The target is a NIL domain-containing protein from Planctomycetota: MKRKVFLTFPQRLIKEPIIYDLGRTFPVVTNIRGASVTDEIALVALLLEGEEAPVEAALRFLGERGVKVENLEDE

The starting binder is a nanobody, numbered sequentially along its chain: QVQLQESGGGLVQAGGSLRLSCAASGGTLSFGMMGWFRQAPGKEREFVAASRWNEDRTYYADSVRGRFTISRDNAKNTVYLEMNSLKPEDTAVYYCAAMELDDDDDWWIMTAVFWGQGTQVTVSS

Predicted starting complex, target first:
């Protein structure tokens, strides 16, 4: 499955390699479709590809780390 | 060059309402999404609300859901944030953001993000 998400990284998380960690932790493909990084906030358009359960687990991981996740489309 | 101009901020009592506007100018624009972020003193900038441009999809932070309503006027390249039941913790500078999303069936991309200069909202007790 493919999931289009919009990620908001608060300032403290900008320096963290969260998308790298995501790809290493879950059997999902992370495809960055755009990013805007400032000193206050980062916005990332991300395409996640994988089986439904791993993709859902990856999205929970992001939320638990403090990344705001908005799903841009229905499944 | 795209410019975003926020308006409608100000001082309001707790329980009150304000309506923010954000108008985009500077050429022919095709946004995928426009929205609002806020930053309170000493806090991190956070997402508030966003609207897809070409469909009826809206997104809200949990802290504002049910109190804030985002809407748009595509003919004016303008997005609105209607804020009701305001609380002192809603005090912040509110920033408009416009995200150019090129979305087709197999390929989508965020090509640019534009920010406004911010408008102050102060909610007194």
């Amino acid at each position: 499955m493919k999931r289009k998400v919009f990620l908001t990284f608060p300032q403290r998380l900008i320096k963290e390699p969260i998308i790298y960690d995501l790809g290493r932790t879950f059997p999902v493909v992370t495809n960055i479709r755009g990013a805007s990084v400032t000193d206050e906030i980062a916005l990332v358009a991300l395409l996640l590809e994988g089986e439904e359960a791993p993709v859902e687990a990856a999205l929970r991981f992001l939320g638990e780390r403090g990344v705001k996740v908005e799903n841009l489309e229905d499944e | 060059q795209v410019q975003l101009q926020e308006s409608g901020g100000g001082l309001v009592q707790a329980g009150g309402s304000l309506r923010l506007s954000c108008a985009a100018s500077g050429g022919t624009l095709s946004f995928g999404m426009m929205g609002w972020f806020r930053q309170a003193p000493g806090k991190e900038r956070e997402f508030v609300a966003a609207s897809r441009w070409n469909e009826d999809r809206t997104y809200y932070a949990d802290s504002v859901r049910g109190r804030f309503t985002i809407s748009r006027d595509n003919a004016k390249n303008t997005v609105y944030l209607e804020m009701n039941s305001l609380k002192p913790e809603d005090t912040a500078v509110y920033y408009c953001a416009a995200m150019e999303l090129d979305d087709d069936d197999d390929w989508w991309i965020m090509t640019a993000v534009f920010w406004g200069q911010g408008t102050q909202v102060t909610v007194s007790s």

Every structure and outcome here reflects how a prediction model sees the interface, and none comes from a lab measurement.

Is the binder's I109G mutant expected to retain less affinity for the target than the starting sequence?

Prediction: No, it holds more. Ile109, in the binder's CDR3 loop, rests against target Arg33, whereas glycine only grazes it. Lost contact doesn't explain a gain, but glycine's flexibility may help the loop settle. This mutant becomes the parent sequence, the best so far and the base for further mutations.

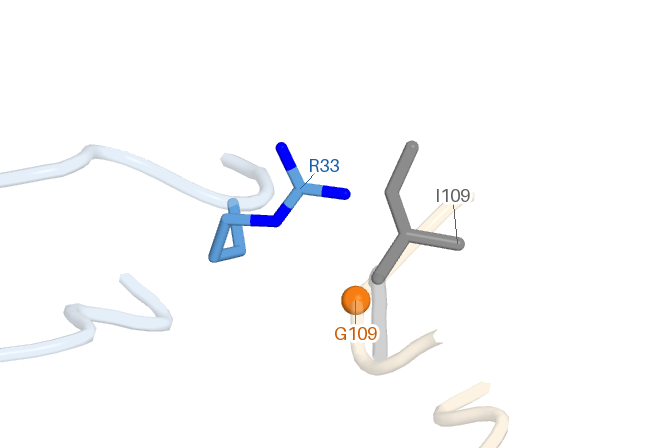
I109G beside target Arg33, with the old side chain in gray, the new residue in orange and the target in blue. Throughout, dashed lines are the polar contacts of just the one model drawn; the text counts only contacts that most of the models share.

How do M33Y and W108E affect the binder's recognition of the target?

Prediction: Recognition suffers badly. In the parent sequence, Met33 touches target Phe6 and Leu72, while Trp108 nestles among target Lys4, Arg33, Ala45, Leu46, Leu47 and Leu72. The mutant cannot be placed reliably. Burying a charged glutamate there is probably costly, though Tyr33 may share the blame.

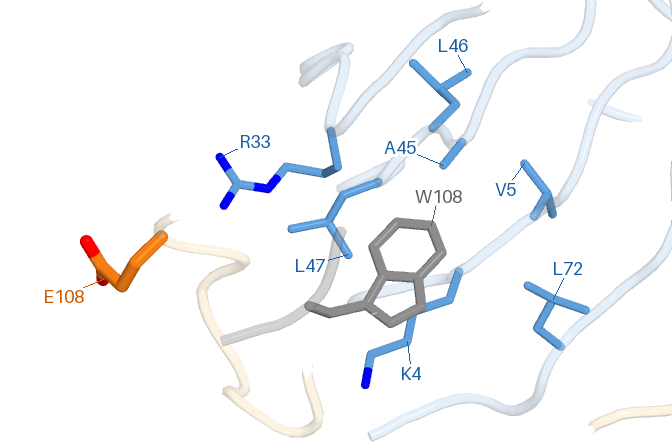
W108E, overlaid on the parent's pose, among target Lys4, Arg33, Ala45 and Leu72.

Could R57K and W108F cost the binder some of its grip?

Prediction: No, the grip tightens. In CDR2, Lys57 hydrogen-bonds to the backbone of target Asn71 and Glu73, where arginine reached only Asn71. Binder Phe108 gives up target Leu46 and Leu47 but keeps tryptophan's other contacts, including a backbone hydrogen bond to Arg33. Either mutation could be responsible, and both join the parent sequence.

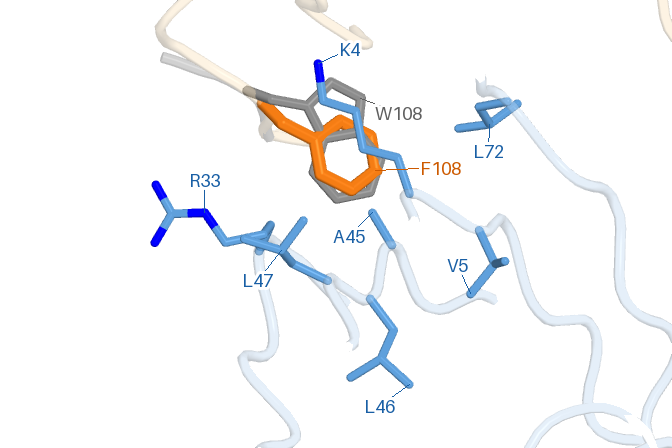
W108F among target Lys4, Arg33, Ala45, Leu46, Leu47 and Leu72.

L101I with F108Y: good idea or bad idea for binding?

Prediction: Neither, really. Binding holds steady. Binder Leu101 skims target Ala45 and Leu72, while isoleucine leans on Phe6. Binder Tyr108 adds contact with target Leu46 and a hydrogen bond to the Val5 backbone. The extra contacts bring no net benefit, so the parent sequence stays.

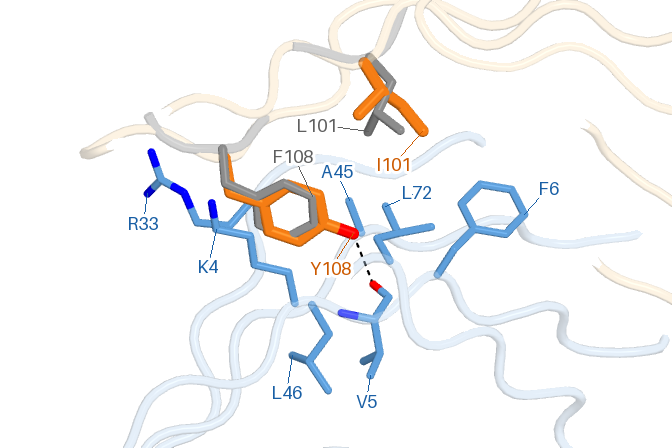
F108Y and L101I near target Val5, Phe6, Leu46 and Leu72.

Is it fair to say that V113L outperforms the parent sequence?

Prediction: No, it underperforms by a wide margin. Leucine meets target Ser36 and Leu43 just as valine does, but binder Met110 loses its own contact with that leucine. The larger side chain may crowd a snug spot.

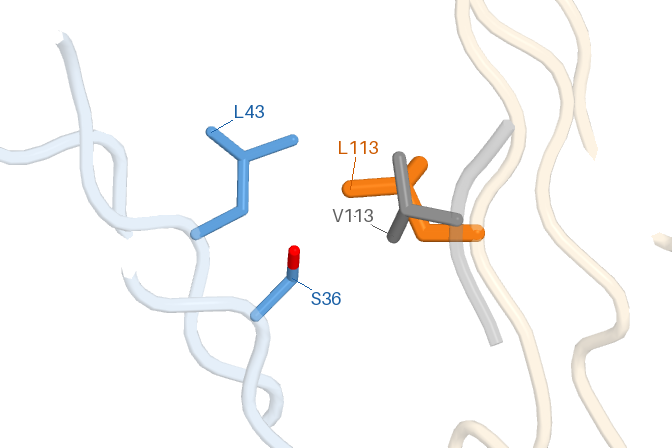
V113L against target Ser36 and Leu43.

Does binding get worse or better with F108D and M110T?

Prediction: Much worse, most likely. No dependable binding pose emerges. Aspartate replaces the binder's ring beside target Ala45 and Leu72, and threonine shortens a side chain that spans target Phe6, Gly34, Ala35 and Leu43. Together they probably remove too much nonpolar surface.

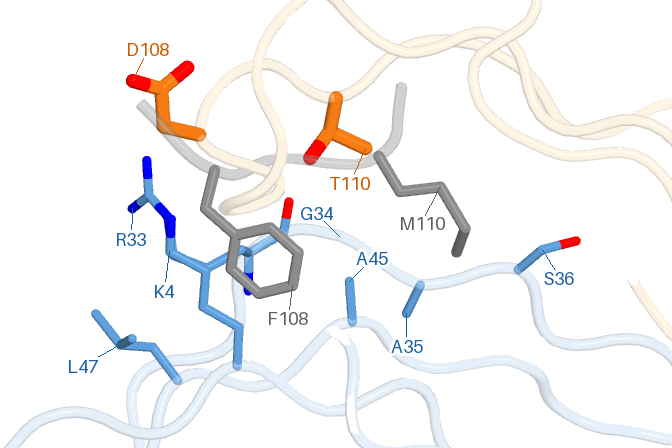
M110T and F108D, overlaid on the parent's pose, near target Lys4, Arg33, Gly34 and Ala35.

Is the mutant with M33L and D104I expected to retain less affinity than the parent sequence?

Prediction: Yes, it retains less. Binder Leu33 keeps methionine's contact with target Phe6, while Ile104 loses aspartate's faint touch on target Lys4. An altered fit or the missing charge could matter, but these small changes don't settle the cause.

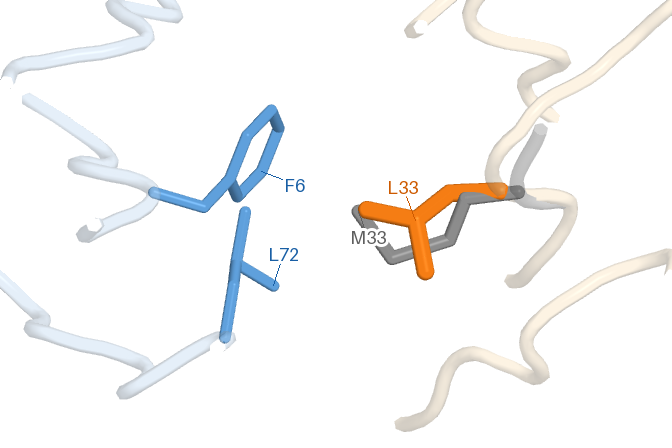
M33L beside target Phe6 and Leu72.

What do K57R and M110L do to recognition of the target?

Prediction: Recognition looks essentially the same. Binder Arg57 lacks lysine's hydrogen bonds to the target backbone. Binder Leu110 reproduces methionine's packing and its backbone pairing with target Arg33, as a nonpolar residue of similar size might. Neither mutation is kept.

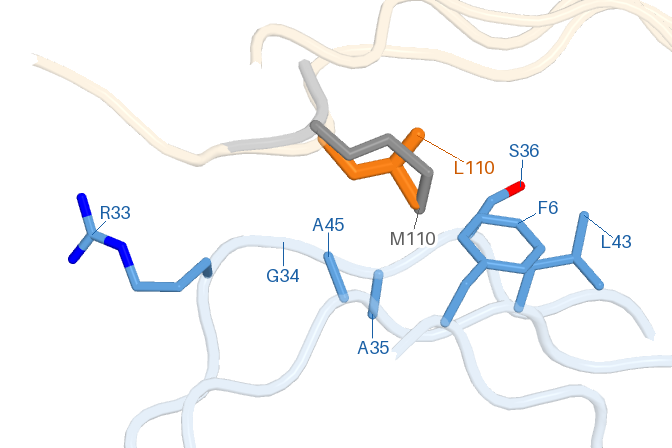
M110L among target Phe6, Arg33, Gly34, Ala35 and Leu43.

Could V113E cost the binder some of its grip?

Prediction: Yes, the grip loosens drastically. Binder Val113 sits against target Ser36 and Leu43, and with glutamate there the model finds no convincing arrangement. A longer, charged side chain seems ill suited to a spot that also rejects leucine.

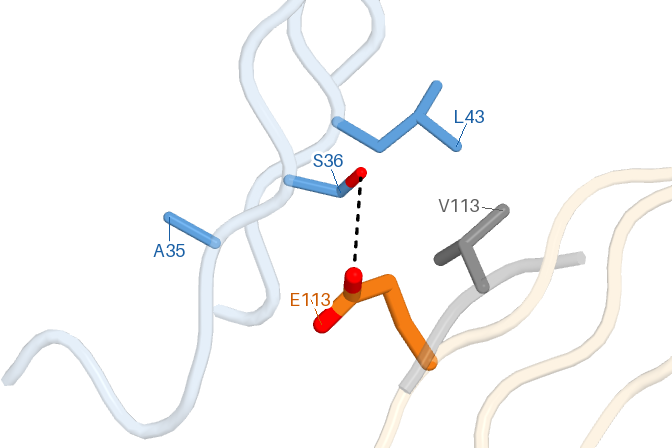
V113E near target Ala35, Ser36 and Leu43.

F108I plus G109A: a good or bad move for binding?

Prediction: Neither, as binding holds steady. Binder Ile108 loses target Ala45 but still meets Lys4, Arg33 and Leu72, with the backbone hydrogen bond intact. Binder Ala109, like glycine, only brushes target Arg33. An aromatic ring at 108 appears dispensable here, though the parent sequence is unchanged.

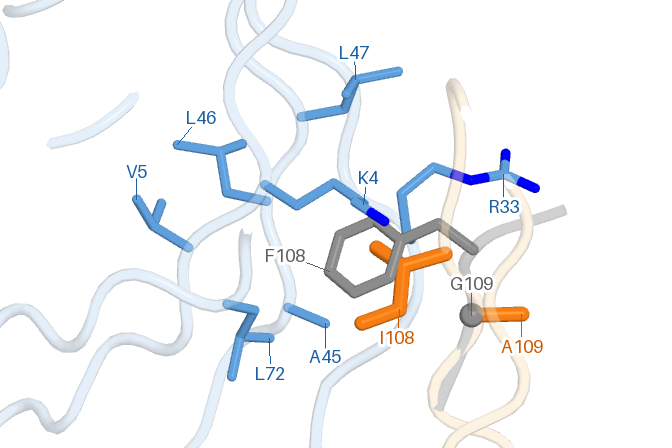
F108I and G109A near target Lys4, Arg33, Ala45 and Leu72.

Would the mutant with W107Y and M110W outperform the parent sequence?

Prediction: No, it falls far short. Binder Tyr107 loses a marginal contact with target Arg33, while Trp110 reaches further, to target Val44 and Ala45. Binder Asp105 gains a salt bridge to target Arg33, but other links break: binder Asp103 to target Lys4, binder Val113 to target Leu43, and the backbone hydrogen bond from binder Phe108. The bulk at 110 may be displacing the loop.

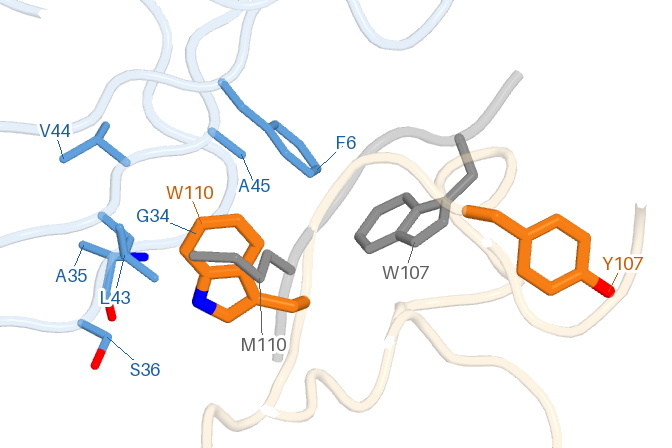
M110W and W107Y with target Phe6, Leu43, Val44 and Ala45.

Is binding better or worse with M33Y and M110T?

Prediction: Far worse, most likely. Both binder methionines normally touch target Phe6, and with both replaced the pose becomes uncertain. Each mutation has appeared in another poorly rated pair, but never alone, so their effects can't be separated.

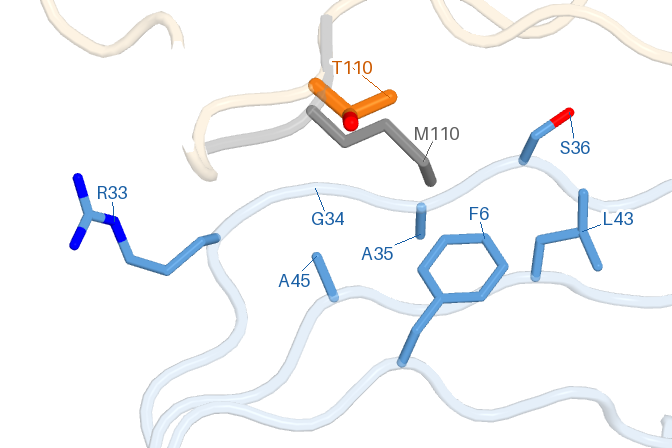
M110T near target Phe6, Gly34, Ala35 and Leu43.

Should we expect K57S and M110G to leave less affinity than the parent sequence has?

Prediction: Yes, far less. The model cannot settle on a complex. Serine is probably too short to copy the hydrogen bonds of binder Lys57, and glycine has no side chain to cover target Phe6 and Leu43.

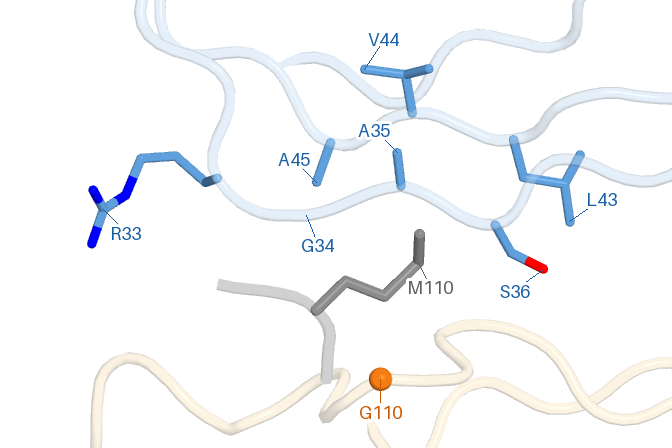
M110G, overlaid on the parent's pose, near target Gly34, Ala35 and Leu43.

How does M110L on its own affect recognition?

Prediction: Recognition is essentially unchanged. Binder Leu110 keeps target Phe6, Gly34, Ala35 and the backbone pairing with Arg33, though here it misses Leu43. It is not carried forward. Since the earlier pairing with K57R is also neutral, W108F looks the likelier source of the gain from R57K and W108F.

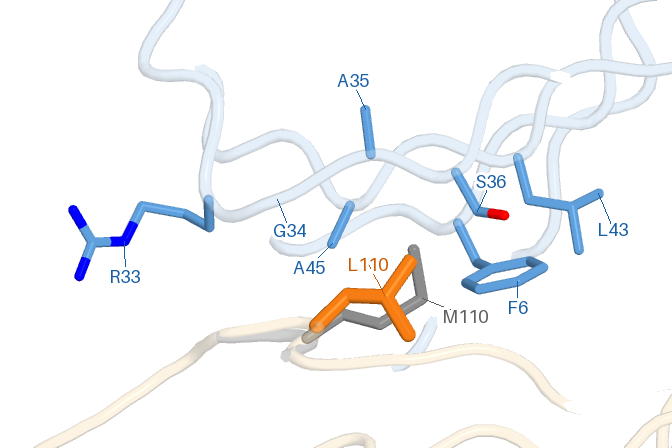
M110L beside target Phe6, Arg33, Gly34, Ala35 and Leu43.

Might D103E and F108L weaken the binder's grip?

Prediction: Yes, it loosens sharply. Binder Glu103 preserves the salt bridge to target Lys4, but Leu108 lets go of target Arg33, and binder residues 108 and 110 both lose their backbone hydrogen bonds to it. New contacts, including a salt bridge from binder Asp106 to target Lys2, don't compensate. The loop may have slipped off this strand, through either mutation.

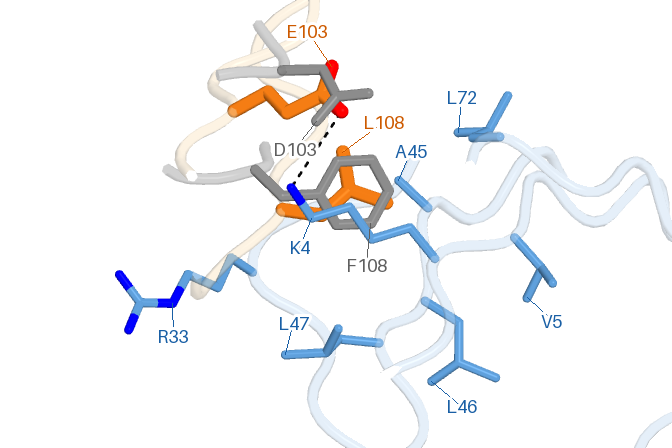
F108L and D103E near target Lys4, Arg33, Ala45 and Leu72.

M99A with M110I: good idea or bad idea?

Prediction: Bad idea; binding drops. Binder Ala99 still touches target Phe6, while Ile110 trades target Ala35 and Leu43 for Val44 and Ala45. Binder Trp115 also loses target Leu43, although CDR2 gains contacts. Isoleucine's branching near the backbone, or alanine's small size, may shift the fit.

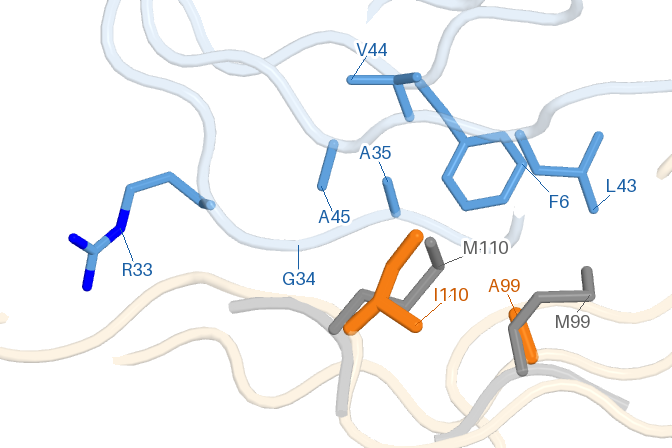
M110I and M99A near target Phe6, Ala35, Leu43, Val44 and Ala45.

Is it accurate to say that the mutant with D56G and D104N outperforms the parent sequence?

Prediction: Yes, it comes out ahead. Binder position 56 has no lasting target contact before or after, and Asn104, like aspartate, only skims target Lys4. Binder Arg52 does gain contact with target Leu72. A more flexible CDR2 or less negative charge might help, but the contacts leave the reason open. Both mutations are kept.

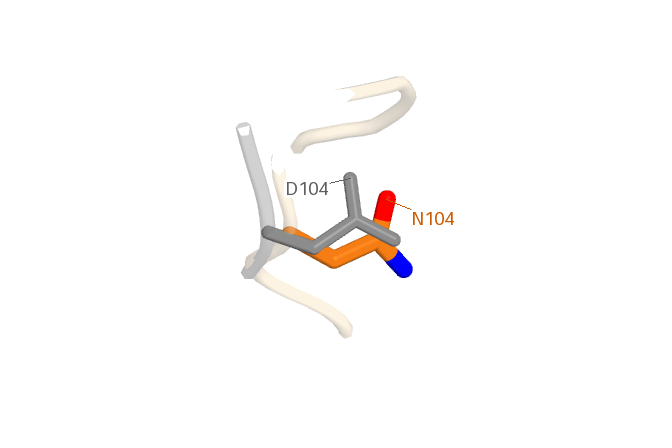
D104N, with no target residue close enough to be drawn.

The best design carries D56G, R57K, D104N, W108F and I109G, and is predicted to bind far better than the start, with a confidently modelled interface: QVQLQESGGGLVQAGGSLRLSCAASGGTLSFGMMGWFRQAPGKEREFVAASRWNEGKTYYADSVRGRFTISRDNAKNTVYLEMNSLKPEDTAVYYCAAMELDDNDDWFGMTAVFWGQGTQVTVSS

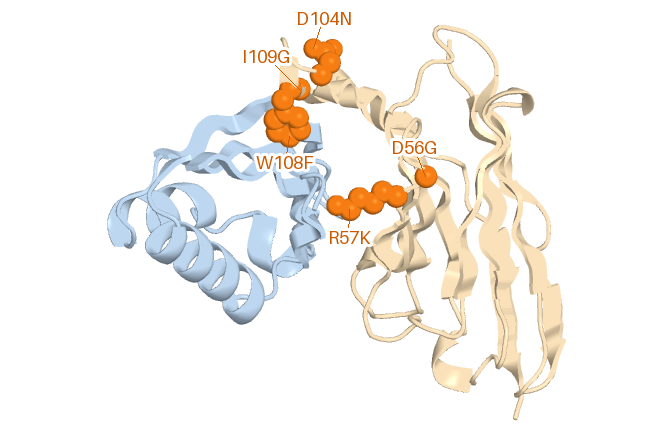
The whole final complex, with the target pale blue, the binder pale orange and the side chains that differ from the start as orange spheres.

What does this target want? The predictions favor a CDR3 that lies along the target strand from Arg33 to Ser36, with the backbones of binder residues 108 and 110 hydrogen-bonded to Arg33. Position 108 suits a sizeable hydrophobic residue: phenylalanine, with tyrosine and isoleucine tolerated in the pairs tried. Position 110 suits methionine or leucine, and 113 a compact valine. Glycine beats isoleucine at 109.

Around this core, the modelled binder covers target Phe6 with Met33 and Met99, pairs Asp103 with target Lys4, and uses CDR2 to hydrogen-bond to the target backbone from Asn71 to Glu73. Its framework residues Phe37 and Trp115, never varied, cover target Ile41 and Leu43.

The predictions argue most directly against leucine or glutamate at binder position 113. With less certainty, because these mutations come in pairs, they also disfavor acidic residues or leucine at 108; glycine, threonine, isoleucine or tryptophan at 110; and tyrosine or leucine at 33.